Changing a minibinder against a Polyangium DUF7793 protein

The target was a DUF7793 domain-containing protein from Polyangium, possibly a single domain of it: MKNESTERLTIGPHVVTFVPPDLLVLEFGVPLEVDTFSRVLDYMYGMGAERGPCKVLMDISRIRSVPRDIREAVRARKDASKNTAVAFVGAPFSVRVALEMIIAAIRILKPERPRYPSAFFAHKEEALAWLQSQPSAAASNHAA

The starting design was a 64-residue minibinder: MARRRRRPITEEEYEELFREYLRRLREEARRYRRSGGPPDDEDELGLELDEIFEEIYARLFGRR

This is the structural model for those sequences.
């Protein structure tokens, strides 16, 4: 890769920011619709394939529900995430529960997929600190 | 209770419902895989799992 800088992209109501070397920030807006949501996921998985495993912050503070068509879109994806870790920020309790249930369903539906840590935080600062504490692929110099 | 409204779910009730959710998901997936279903049936399994999601989520949050 050449000299890298922070990249920012708007996809419908959503804002996606890549902060080198391995941080993705996904700020979800409303409405949560399959087309634009899927384009955000396409970007995330594309970055993982291009740049290697990413630490992902998902700001979902504006999300009030996870509609059936969104849940179906997540379950139907064929891409395998290589994320190092995922932090969810600002979820109301009902949305946190929906996400935990969705994650559990995907693990049962697709048990061969690699797992990665995920956690829920009230504020971005806590989430960023937690993500920074997670191992990165580059930190494993003896595995290289 | 001062009103006849469903009280907020307790942590114990949540954990019990989540364990039930997992049991039902695993049972449905096992049934599907014993049948040897093709990729089209994976979409059908996904729909069946989402029906379980809807049932349990409604019990957790009282949407009906």
């Amino acid at each position: 890769m050449k000299n890298e800088s922070t990249e920012r992209l708007t996809i419908g109501p959503h804002v996606v920011t890549f902060v080198p070397p391995d941080l993705l920030v996904l700020e979800f807006g409303v409405p949560l619709e399959v087309d634009t949501f899927s384009r955000v996921l396409d970007y995330m998985y594309g970055m993982g394939a291009e740049r290697g495993p990413c630490k992902v912050l998902m700001d979902i503070s504006r999300i009030r529900s996870v509609p059936r068509d969104i849940r179906e879109a997540v379950r139907a994806r064929k891409d395998a995430s290589k994320n190092t870790a995922v932090a969810f920020v600002g979820a109301p309790f009902s949305v946190r529960v929906a996400l935990e249930m969705i994650i559990a369903a995907i693990r049962i539906l697709k048990p061969e997929r690699p797992r990665y840590p995920s956690a829920f935080f009230a504020h971005k600062e806590e989430a960023l600190a937690w993500l920074q504490s997670q191992p990165s692929a580059a930190a494993s110099n003896h595995a290289a | 209770m001062a009103r006849r409204r469903r009280r907020p779910i307790t942590e114990e009730e949540y954990e019990e419902l989540f364990r039930e959710y997992l049991r039902r998901l695993r049972e449905e997936a096992r049934r599907y895989r014993r049948s040897g279903g093709p990729p089209d049936d994976e979409d059908e399994l996904g729909l069946e799992l989402d029906e379980i999601f809807e049932e349990i989520y409604a019990r957790l949050f009282g949407r009906r």

The site had a charged patch, formed by target residues R68, R71, E72 and R75, and a largely nonpolar helical face running from F93 to L109. The binder's first helix lay along that face, with Y14, F18, Y21 and L25 covering the stretch from target V97 to I108. Its second helix offered D50, E51 and E54 to the arginines, and F53, I56, Y57 and F61 to the nonpolar surface.

All structures and effects on binding described here were computed, not measured in an experiment. Each variant was built on the current lead, initially the starting design, and compared with it. Substitutions always refer to the binder.

Variant 1 combined A29I, D50N and I56T, which were predicted to leave binding about the same. The larger I29 reached target I108 and L109, and T56 still touched M101. N50 gave up the aspartate's salt bridges to R68, R71 and R75, but replaced a like-charge encounter with E72 by a hydrogen bond. Gains and losses may have cancelled, and the starting design remained the lead.

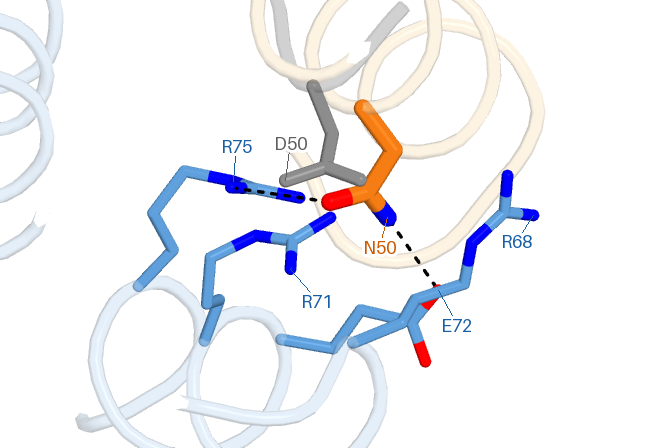
D50N near target R68, R71, E72 and R75, with the old side chain in gray, the new one in orange and target residues in blue. These views use one predicted model apiece and draw its polar contacts as dashes; a bond that most other predictions lack is treated as absent in the text.

With Y32F, Y57H and R64N in variant 2, the modelled complex seemed more loosely bound. Positions 32 and 64 had no lasting contact with the target before or after. H57 kept the tyrosine's hydrogen bond to the backbone of target S94 and stayed against A98 and M101, but no longer rested on S94. This small change does not clearly explain the decline.

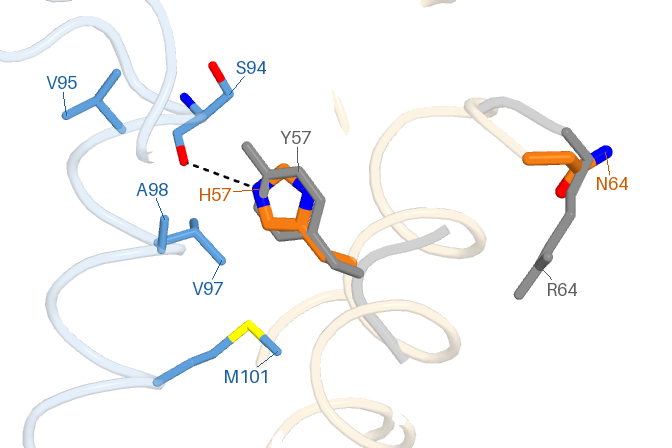
Y57H and R64N, with target S94, V97, A98 and M101.

Variant 3, carrying Y14V, D50T, E51Q and F53E, was predicted to bind far more loosely than the lead. No reliable bound arrangement emerged, so only the old contacts offer clues. Y14 had covered target V97 and hydrogen-bonded to E100, while D50 and E51 had paired with arginines. F53 had lain against R71, A98 and M101, a mostly nonpolar setting that would probably suit a carboxylate poorly.

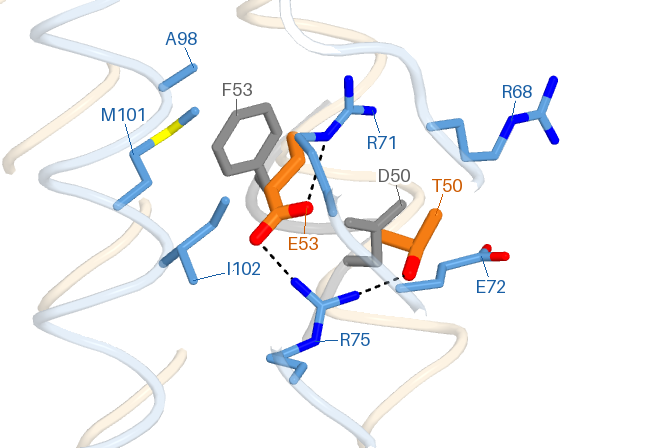
D50T and F53E, with target R68, R71, R75, A98 and M101.

In variant 4, E11P, Y57H and R64N were expected to weaken binding greatly, and the binder could not be placed with confidence. E11 had made no persistent target contact, but proline lacks a backbone hydrogen-bond donor and may have disturbed the first helix. That remains an inference, although the other two substitutions had appeared in variant 2 with a milder result.

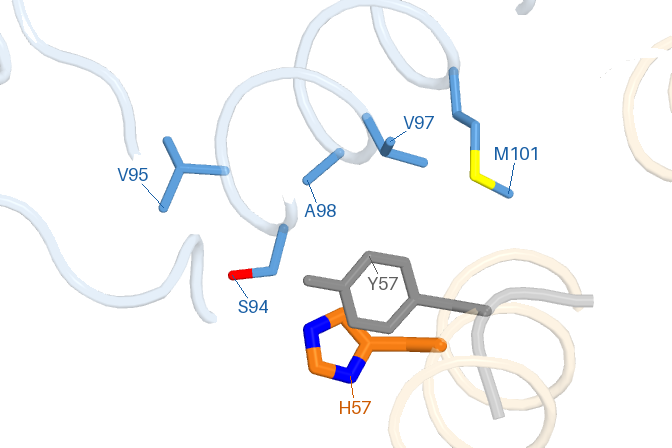
Y57H near target S94, V97, A98 and M101, with the variant laid onto the earlier design's pose.

With P38T, Y57H and F61M, variant 5 seemed more tightly bound in the model. H57 retained the backbone hydrogen bond to target S94 and nestled against S94, V97, A98 and M101. Flexible M61 covered F93, S94 and V97 as the phenylalanine had, while loop residue T38 stayed off the target. Binder L22 and L60 also gained contact with target I108 and V97, respectively.

Since Y57H had also appeared in two poorer variants, its effect may depend on its neighbors, and no single substitution could take the credit. All three were carried forward in the new lead.

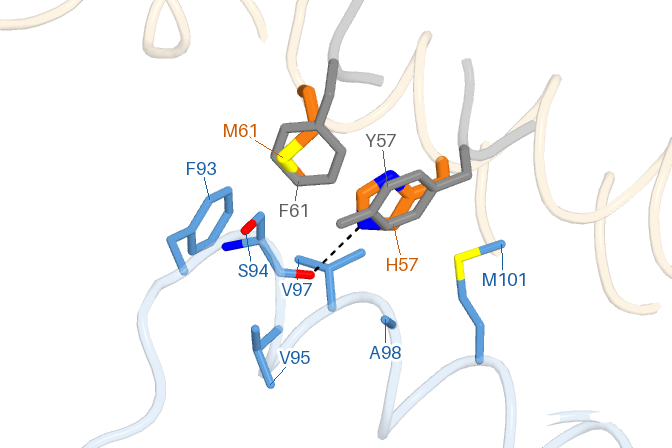
Y57H and F61M, with target F93, S94, V97, A98 and M101.

Variant 6 introduced R6W, F18I, L45W and F53Q and was predicted to bind much more loosely than the current lead. F18 had spanned target E100, M101 and A104, whereas I18 made no sustained contact. Q53 hydrogen-bonded to the backbone of A98 and touched M101 but lost R71. W45 leaned more fully on L109, and W6 stayed clear. Removing two aromatic rings from the interface probably outweighed the gains.

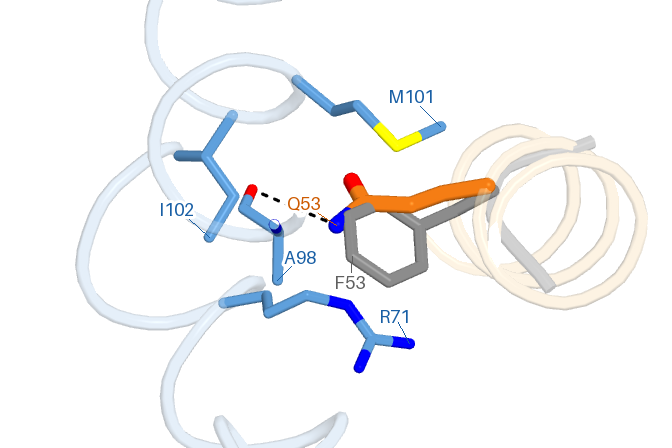
F53Q, with target R71, A98 and M101.

The prediction for variant 7, with D50Q, I56L and H57M, was far weaker binding. Q50 exchanged the salt bridges to target R68 and R71 for hydrogen bonds to R75 and the backbone of A98, suggesting a shifted binder. L56 lost hold of M101. M57 touched V97 and M101, but its side chain could not supply the hydrogen bond to S94.

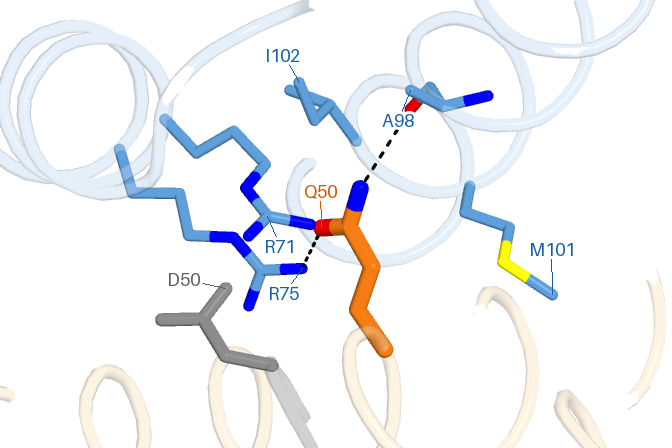
D50Q near target R71, R75, A98 and M101, with the old binder laid onto the new pose.

With L22I, L25F, R26H and F53L, the computed complex of variant 8 seemed much looser, and its geometry was uncertain. Binder residues 22, 25 and 26 had all met target I108, so a bulky F25 may have crowded that area. Leucine at 53 also removed the broad ring beside A98 and M101. These effects could not be separated.

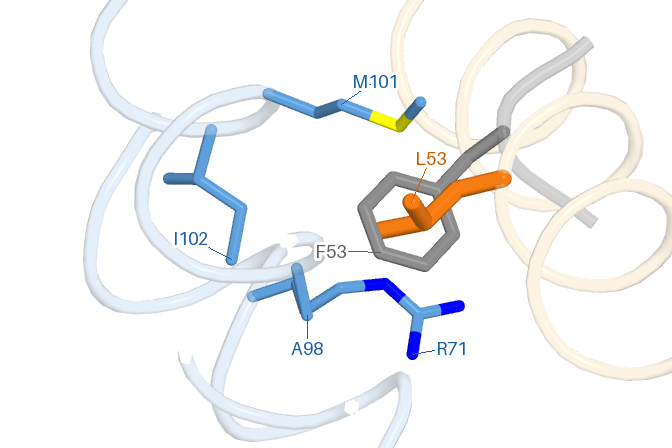
F53L, with target R71, A98 and M101.

Variant 9, bearing A29H, F53L, I56V and M61L, was predicted to hold the target far less tightly. L53 kept target R71 and M101 but lost A98, and L61 kept S94 but lost F93 and V97. V56 still met M101, and H29, like the alanine, only grazed I108 and L109. The leucines preserved nonpolar character but apparently lacked the shape or reach to cover the same surface.

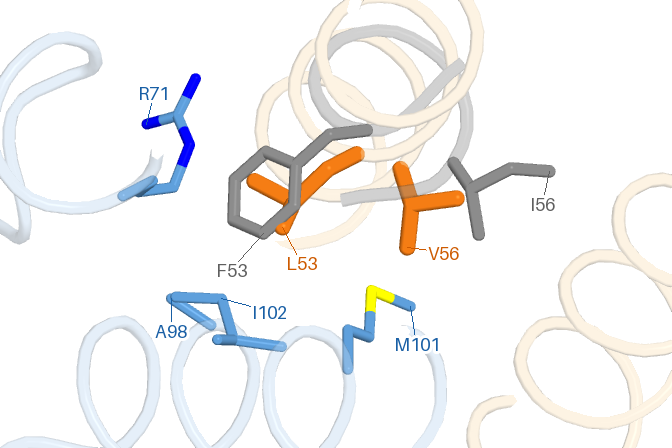
F53L and I56V, with target R71, A98, M101 and I102.

For variant 10, Y14V, L47I and F53L were expected to make binding much weaker, and no dependable placement was found. L47 had been off the interface, but Y14 had covered target F93 and V97 and hydrogen-bonded to E100, which valine's side chain cannot do. Every variant containing F53L had now fared very poorly, casting suspicion on it without isolating it.

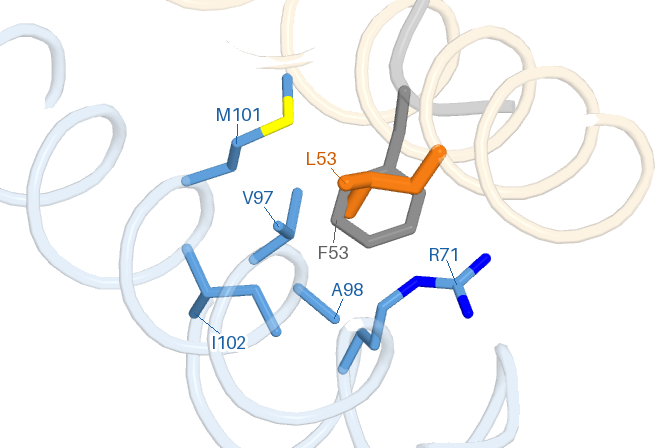
F53L, with target R71, V97, A98 and M101.

With L45M, G46D and D50E, variant 11 seemed about as tightly bound as the lead in the model. M45 settled against target L109, and D46 formed a salt bridge with R75. The longer E50 paired with R71 and R75 rather than R68 and R71, but came close to the negatively charged E72. Repulsion there may have offset the added attraction, and the lead was kept.

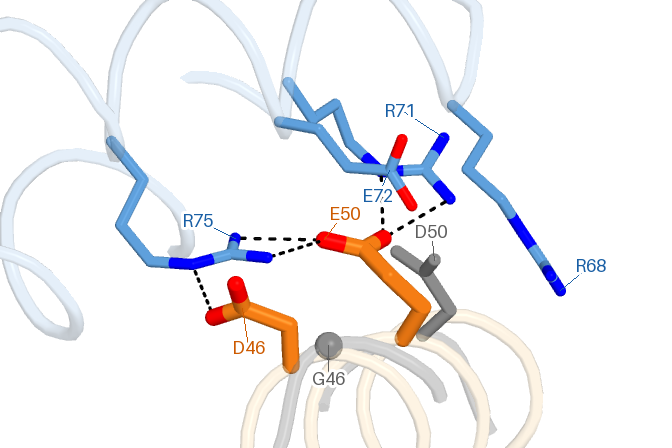
D50E and G46D, with target R68, R71, E72 and R75.

Variant 12, with R6K, L25T, L47A and F53Y, was predicted to bind much like the lead and did not replace it. Y53 preserved the contacts with target R71, A98 and M101, consistent with a preference for an aromatic ring here. The smaller T25 still reached A105 and I108. A47 merely brushed R68, and K6 stayed away from the target.

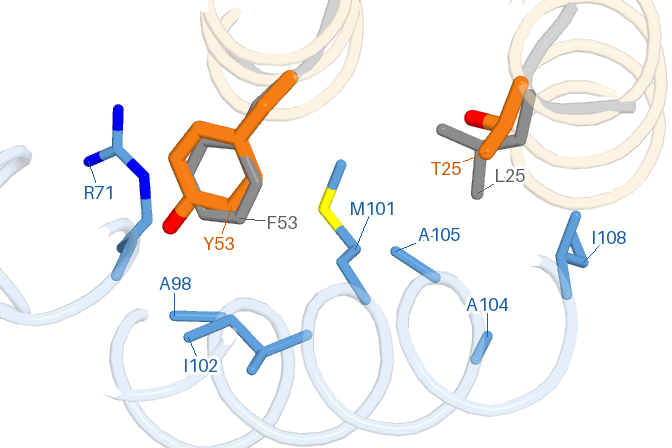
F53Y and L25T, with target R71, A98, M101, A105 and I108.

In variant 13, R4K, L25V, D43E and D50N were predicted to strengthen binding. N50 traded the salt bridges to target R68 and R71 for hydrogen bonds to R71 and E72, while still resting against R68. An amide can both donate and accept hydrogen bonds, which may suit a patch of mixed charge. V25 maintained contact with A105 and I108, and binder F53 additionally reached I102. Neither K4 nor E43 engaged the target.

D50N had brought no net gain in variant 1, so the improvement belongs to the combination. All four substitutions passed into the new lead.

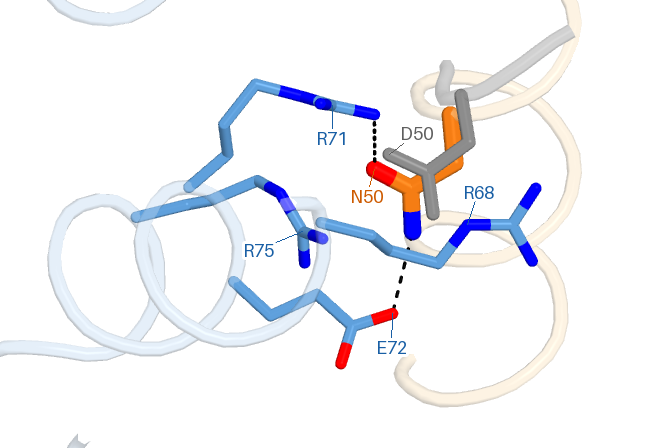
D50N, with target R68, R71, E72 and R75.

With Y21H, L22M, L45M and E54F, variant 14 seemed far more loosely bound, and the model offered no trustworthy arrangement. E54 had formed salt bridges with target R68 and R71, which phenylalanine cannot make. Y21 had both lain against M101 and hydrogen-bonded to its backbone, perhaps beyond a histidine's reach. The methionines replaced leucines that had touched I108 and L109.

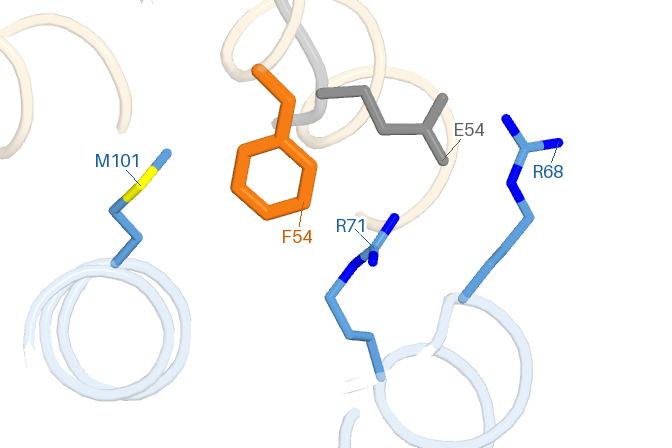
E54F near target R68, R71 and M101, with the variant laid onto the earlier design's pose.

Variant 15 carried I52T, I56T and L60I and was expected to bind about as well as the current lead, which stayed in place. T56 kept contact with target M101, as in variant 1, and position 52 remained outside the interface. I60 touched F93 as well as V97, but neighboring binder M61 lost V97, suggesting that contacts were largely redistributed.

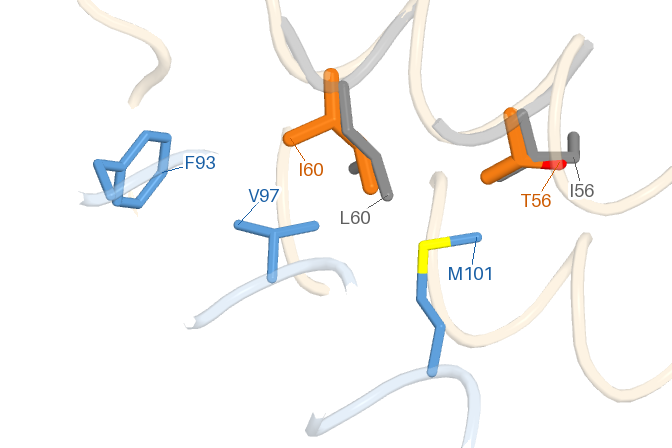
L60I and I56T, with target F93, V97 and M101.

On the prediction for variant 16, D41A, N50L, H57S and M61Q would make binding weaker. L50 stayed against target R68 but could not hydrogen-bond to R71 or E72. Small S57 retained only M101, losing the bond to S94, and polar Q61 left F93 and V97. A41 made no contact. Reduced hydrogen bonding and nonpolar coverage probably both contributed.

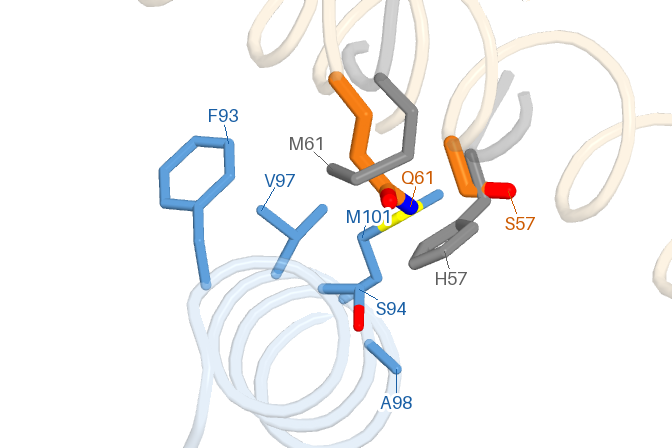
H57S and M61Q, with target F93, S94, V97, A98 and M101.

With R26G, R33Y, L49F and N50Y, the modelled complex of variant 17 seemed much more loosely bound. Y50 hydrogen-bonded to target R75 instead of R71 and E72. G26 scarcely reached I108, and glycine may also have destabilized the first helix. Y33 bonded to the backbone of L109 rather than I108, and F49 kept the leucine's contact with L109. Binder F53 lost I102, hinting at a poorer fit around the larger rings.

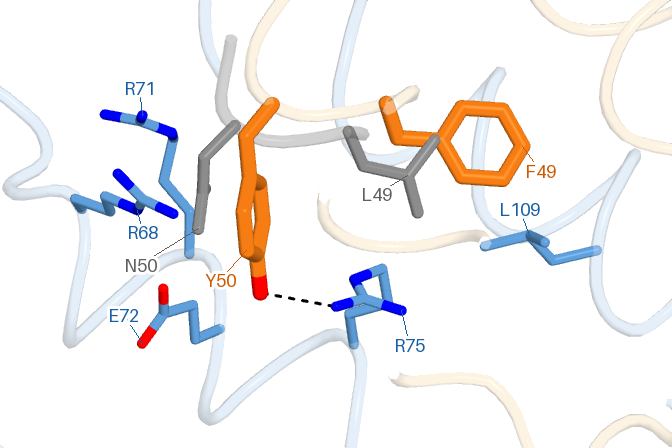
N50Y and L49F, with target R68, R71, E72, R75 and L109.

The best design overall was variant 13, which had a confidently modelled interface and was predicted to bind more tightly than the starting design. It carried R4K, L25V, P38T, D43E, D50N, Y57H and F61M: MARKRRRPITEEEYEELFREYLRRVREEARRYRRSGGTPDDEEELGLELNEIFEEIHARLMGRR

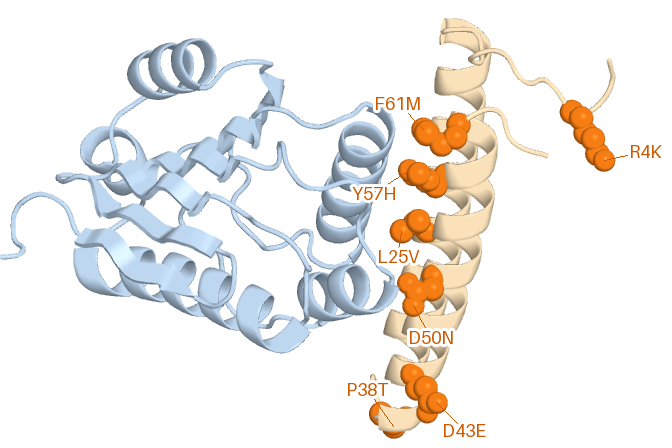
The whole final complex, with the target in pale blue, the binder in pale orange and side chains that differ from the start as orange spheres.

Although no substitution was tested alone, the predictions favor a binder that covers the target's nonpolar helix with aromatic side chains. Binder position 53, beside target R71, A98, M101 and I102, did best with phenylalanine or tyrosine, and Y14, F18 and Y21 appear worth keeping. Position 57 suited histidine or tyrosine, which combine a ring with a hydrogen bond to target S94, and position 61 suited methionine or phenylalanine reaching F93 and V97. Smaller side chains were tolerated at 25 and 56.

At the charged patch, the predictions favor keeping binder E54 opposite target R68 and R71, with asparagine at 50 to engage both R71 and E72, though aspartate and glutamate also served. Extra negative charge brought no clear advantage. They argue against leucine, glutamine or glutamate at 53, large hydrophobic side chains at 50, loss of the hydrogen bond at 57, and proline or glycine within the first helix.